# Shaping a nanobody against an actinomycete ester cyclase

An arginine sits right after two glutamates on one strand of this Actinomycetes ester cyclase, a positive charge in a site otherwise rich in acidic and hydrophobic side chains.

The target: MGDPGGPKHGIPAALEFYRQLCKDFRAEKEERTHTYYSEDAVTIENAMTGTVPNSFMGLPGNGRRISFRILHVFEFRDGRISRENVWLDGASIVAQLTAPAQAG

The starting nanobody: QVQLVESGGGLAKPGGSLRLSCVATGTFSAMILAGWYRQAPGKDRELVAEIITDTPPFYADSVKGRFTISRDDAKNAVYLQMSDLKSEDTAVYYCNILFQVRVGGRRRRRKYWGQGTRVTVSS

That arginine, the target's Arg32, began in a salt bridge with the binder's Glu50. Each design below made one or more swaps in the template, meaning the best binder so far, and numbering runs sequentially along each chain. All structures and changes in binding were computed predictions, not measurements.

1. With tyrosine in place of Ile52 in CDR2, the design ranked worse. The isoleucine had nestled among the target's Ile44, Phe74, Phe76 and Ile81. The variant could not be placed reliably, but a large ring with a polar tip may have been a poor fit for that hydrophobic patch.

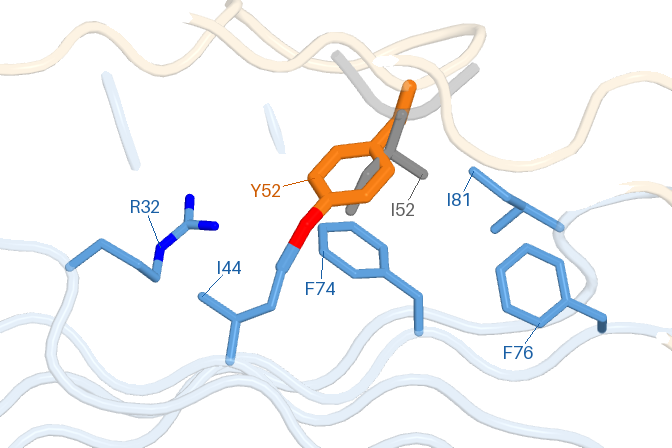
Tyrosine in place of Ile52 near the target's Ile44, Phe74, Phe76 and Ile81, with the old side chain gray, the new one orange and target residues blue. These views use one predicted model apiece and draw its polar contacts as dashes; the text follows the consensus of the predictions, so the two can differ.

2. Valine in place of Ala30 in CDR1, together with proline for Ile52, isoleucine for Asp54 and tyrosine for Phe58 in CDR2, decreased predicted affinity. No dependable pose emerged. Losing Ile52's hydrophobic contacts was a plausible cause, though no single swap could be blamed.

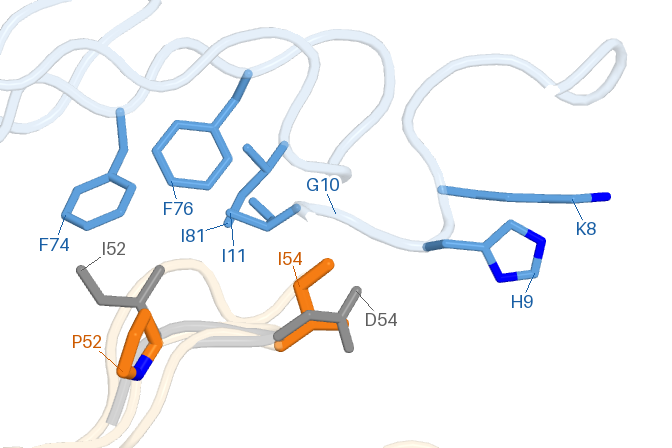
Isoleucine in place of Asp54 and proline in place of Ile52, laid onto the earlier pose near the target's Ile11, Phe74, Phe76 and Ile81.

3. Glutamate in place of Phe58 sent computed binding down. The ring had rested against the target's Glu30 and Arg32. The new arrangement was uncertain, but an acid here probably gave up that packing and risked repulsion from Glu30.

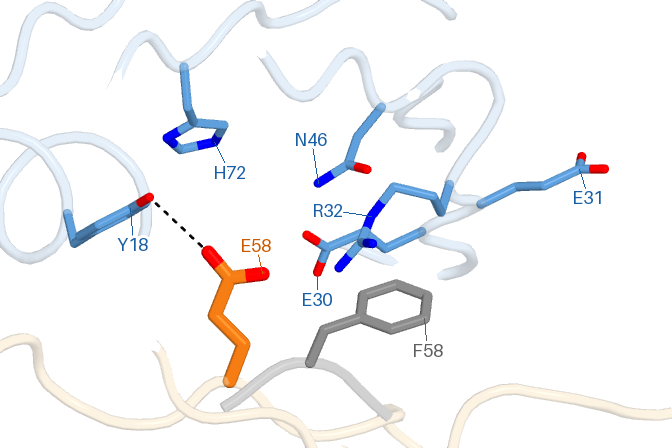
Glutamate in place of Phe58, beside the target's Glu30, Glu31 and Arg32.

4. Tryptophan in place of Lys111 in CDR3 ranked worse. The lysine had lain against the target's Tyr37. A rigid double ring may not have fitted where a flexible chain did, although the modelled complex was too doubtful to tell.

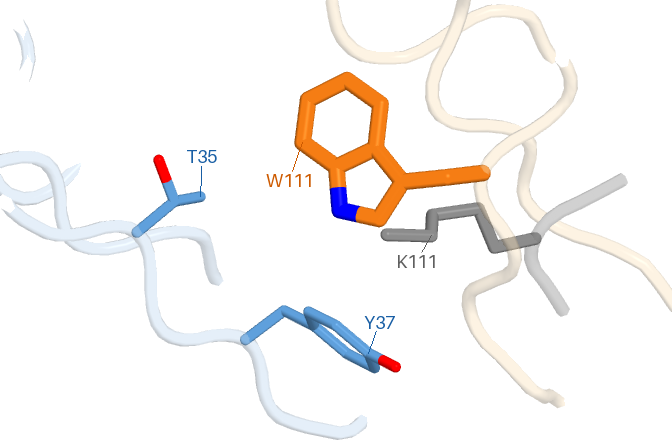
Tryptophan in place of Lys111, near the target's Thr35 and Tyr37.

5. Isoleucine in place of Lys111 left predicted affinity about the same. It too touched the target's Tyr37, suggesting that this contact needed no charge. The binder's Asp54 gained a hydrogen bond to the backbone of target Ile81, while its Ile52 lost contact with that residue and its Lys64 lost a salt bridge to target Glu30. The template kept lysine.

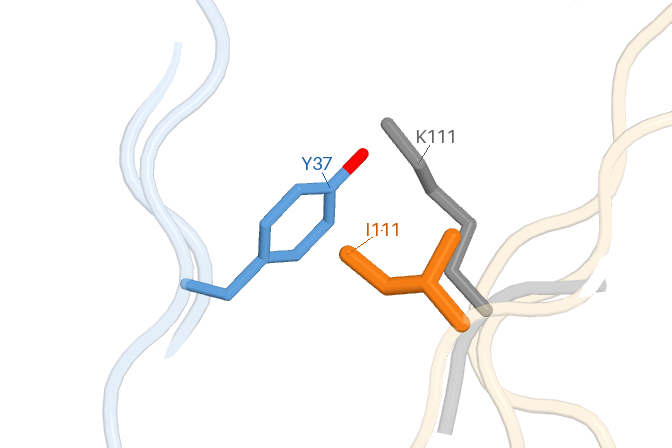
Isoleucine in place of Lys111, with the target's Tyr37.

6. With lysine in place of Arg107 in CDR3, the ranking hardly moved. The arginine had only grazed the target's Glu39 and Asp78, whereas lysine formed a salt bridge with its Asp40. The new pairing brought no evident benefit, and the swap was not kept.

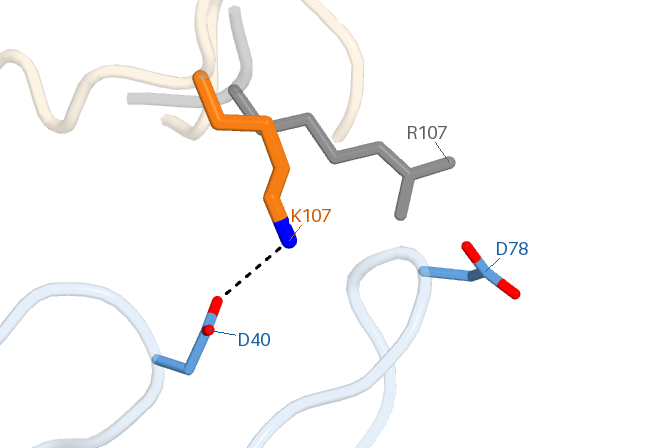
Lysine in place of Arg107, near the target's Asp40 and Asp78.

7. Leucine in place of Pro56, glutamate for Phe58, tyrosine for Arg107 and serine for Arg108 together lowered computed binding. The proline had leaned on the target's Leu15 and Tyr18, and the new contacts could not be trusted. Glutamate at 58 had already ranked worse alone, so it may have contributed.

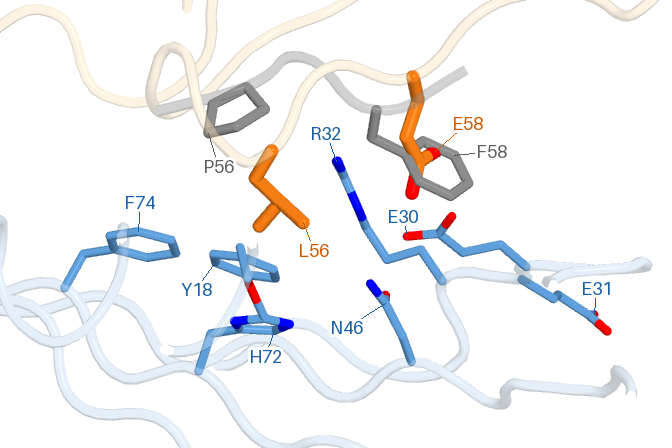
Leucine in place of Pro56 and glutamate in place of Phe58, near the target's Tyr18, Glu30 and Arg32.

8. Tyrosine in place of Phe58 increased predicted affinity. The ring kept its contacts with the target's Glu30 and Arg32, reached Glu31, and added a hydrogen bond to the Arg32 backbone, presumably through its hydroxyl. The binder's Arg109 also gained contact with target Tyr37 and a hydrogen bond to the backbone of target Ser38. This design became the template.

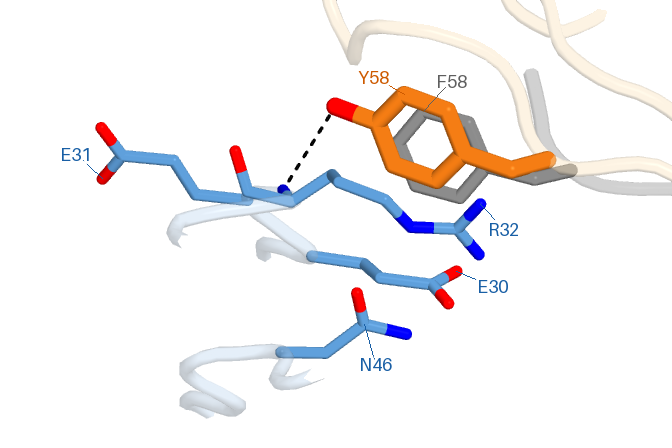
Tyrosine in place of Phe58, beside the target's Glu30, Glu31 and Arg32.

9. With glutamine in place of Arg107, computed binding went down. In this template the arginine formed a salt bridge with the target's Asp40, which a neutral amide cannot do. That loss may have mattered, but the variant had no reliable pose to confirm it.

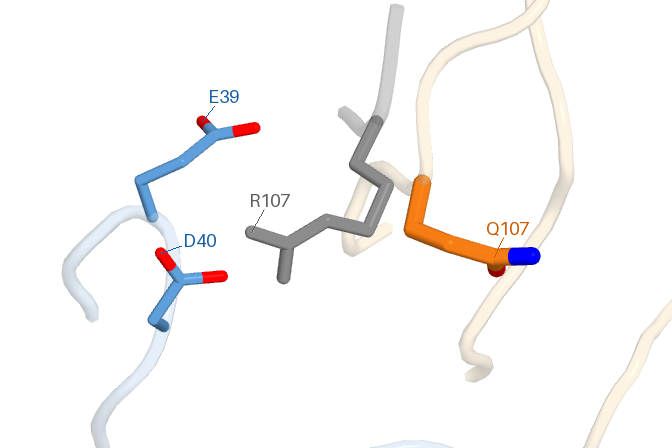
Glutamine in place of Arg107, near the target's Glu39 and Asp40.

10. Histidine in place of Lys111 ranked far worse. The lysine had only brushed the target's Tyr37 and the variant's placement was unclear, so contacts did not explain the size of the drop. Taken with tryptophan and isoleucine, the result suggested that this position tolerated aliphatic chains better than rings.

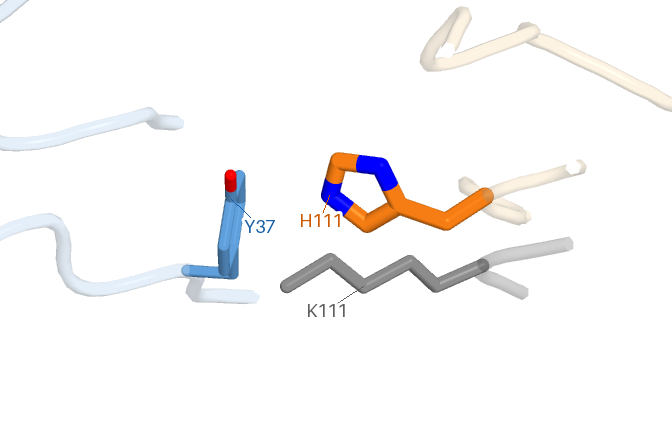
Histidine in place of Lys111, with the target's Tyr37.

11. With leucine in place of Arg109 in CDR3, computed binding went up. The arginine had touched the target's Tyr37 and Glu39 and hydrogen bonded to the Ser38 and Glu39 backbones. Leucine lay along the target's Glu39, Asp40 and Ala41, bonding backbone to backbone with Glu39, so fit seemed to matter more here than charge. The binder's Asp54 and Gln100 gained hydrogen bonds to the target backbone, while its Arg107 lost the Asp40 bridge. The swap was carried forward.

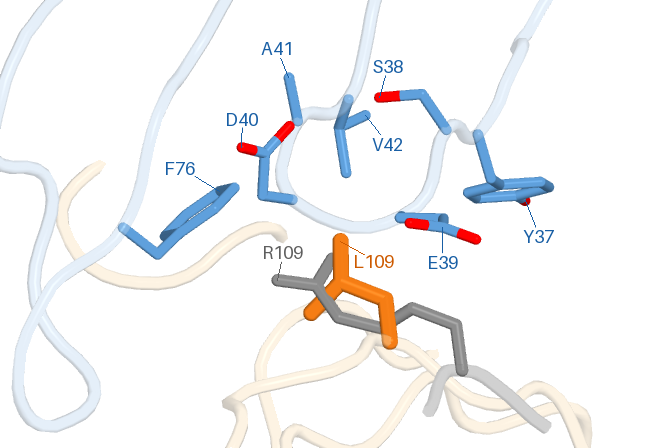
Leucine in place of Arg109, near the target's Glu39, Asp40, Ala41 and Phe76.

12. Arginine in place of Thr55 in CDR2 ranked better. Threonine had touched the target's Phe74, while the longer arginine ran along its Ile81 and formed a salt bridge with its Glu84. A hydrocarbon stem with a charged tip probably suited that pair. The binder's Thr53 and Gln100 also gained hydrogen bonds to the target backbone, and this design became the template.

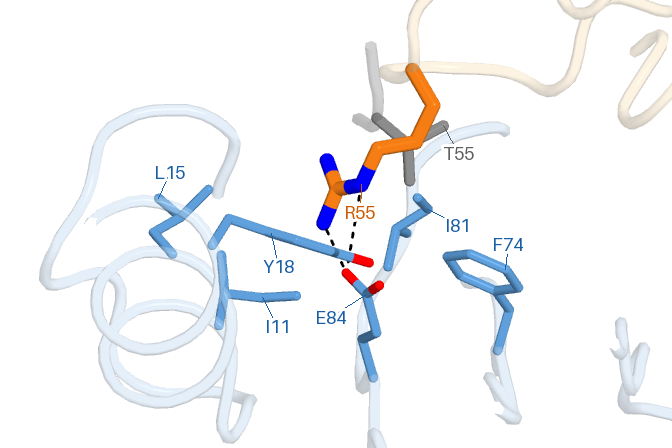
Arginine in place of Thr55, near the target's Phe74, Ile81 and Glu84.

13. Glycine in place of Leu109 decreased predicted affinity sharply. The backbone hydrogen bond with the target's Glu39 survived, but packing against its Glu39, Asp40, Ala41 and Phe76 vanished, and the binder's Thr53 lost contacts too. The side chain therefore seemed important, though glycine's flexibility may also have loosened the loop.

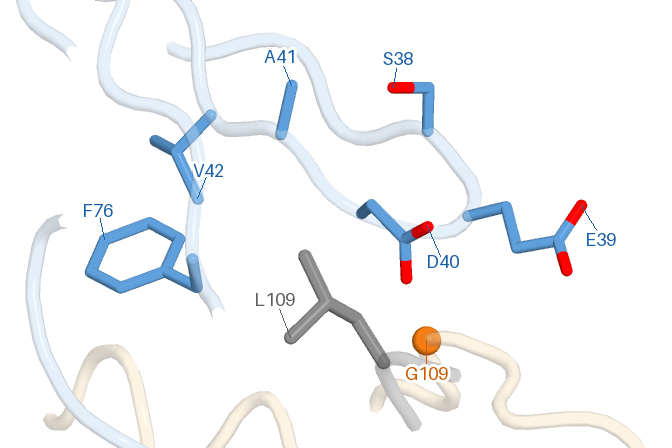
Glycine in place of Leu109, near the target's Glu39, Asp40, Ala41 and Phe76.

14. A design with glutamate in place of both Asp54 and Tyr58, valine for Leu98 and tyrosine for Arg108 ranked worse. Positions 54 and 98 kept most of their contacts. Glu58 formed a salt bridge with the target's Arg32, but lost the ring's packing and sat near the like charge of target Glu30. Tyr108 gave up a salt bridge to target Glu39. Either change could have contributed.

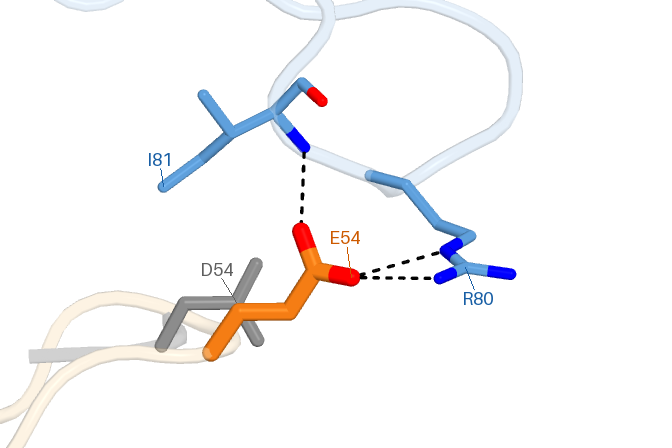
Glutamate in place of Asp54, beside the target's Arg80 and Ile81.

15. Aspartate in place of Glu50, arginine for Pro56, isoleucine for Leu98 and glutamine for Arg107 together increased predicted affinity. Asp50 kept the bridge to target Arg32, and Ile98 stayed on target Tyr37. Arg56 paired with target Glu30, where proline had no longer made steady contact. Arg107 had by now left Asp40 for the like-charged target Arg77, and glutamine instead hydrogen bonded to target Asp78. That new setting may explain the contrast with design 9, but no swap was isolated. All four were kept.

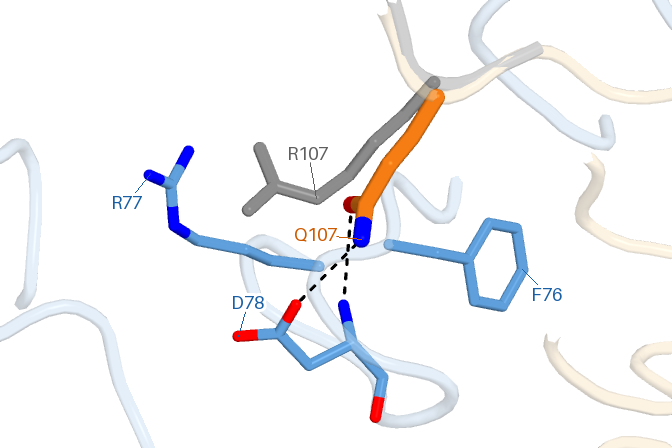
Glutamine in place of Arg107, near the target's Phe76, Arg77 and Asp78.

16. Lysine in place of Arg108 in CDR3 left computed binding essentially unchanged. Arginine had formed salt bridges with the target's Glu39 and Asp40. Lysine kept the Asp40 bridge and still touched Glu39, so either positive side chain appeared adequate. The template retained arginine.

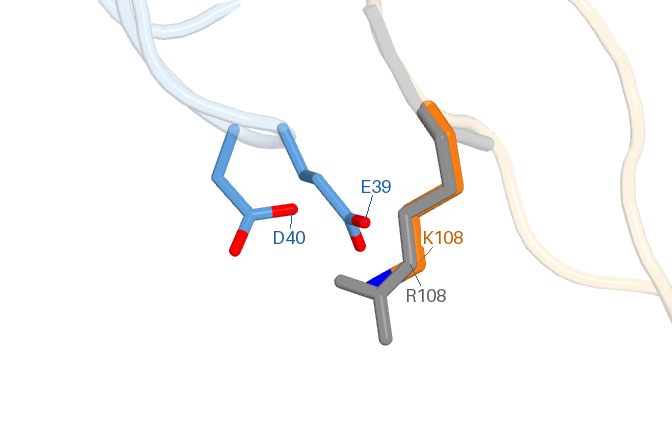
Lysine in place of Arg108, beside the target's Glu39 and Asp40.

Design 15 was the best overall and ranked far better than the start. It differed by Asp50, Arg55, Arg56, Tyr58, Ile98, Gln107 and Leu109, and its interface was predicted with confidence.

The final nanobody: QVQLVESGGGLAKPGGSLRLSCVATGTFSAMILAGWYRQAPGKDRELVADIITDRRPYYADSVKGRFTISRDDAKNAVYLQMSDLKSEDTAVYYCNIIFQVRVGGRQRLRKYWGQGTRVTVSS

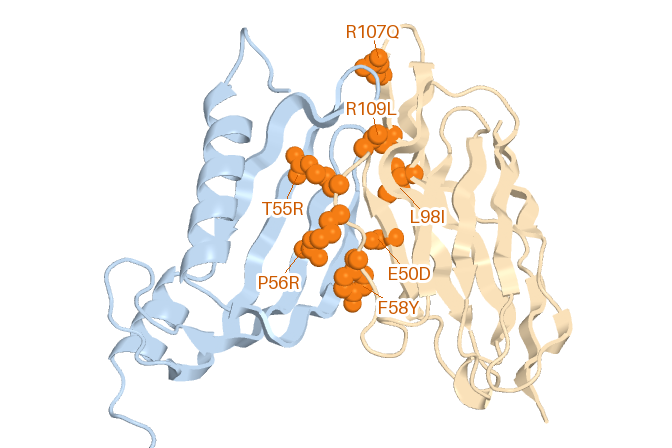
The final complex, with the target pale blue, the binder pale orange and side chains that differ from the start as orange spheres.

The predictions favored a binder that met this target mainly through CDR2 and CDR3. In CDR2, that meant a compact hydrophobe at 52 against the target's Phe74 and Phe76, arginine at 55 reaching its Glu84, and tyrosine at 58 bonding to its Arg32 backbone. The best design also had an acid at 50 for target Arg32 and arginine at 56 for target Glu30, though neither was tested alone. In CDR3, the predictions favored leucine at 109 along the target's Glu39 to Ala41 loop, and accepted either arginine or lysine at 108 and aliphatic chains at 98 and 111 against target Tyr37. The preference at 107 seemed to depend on its surroundings. The swaps to avoid were tyrosine at 52, glutamate at 58, glycine at 109, and tryptophan or histidine at 111.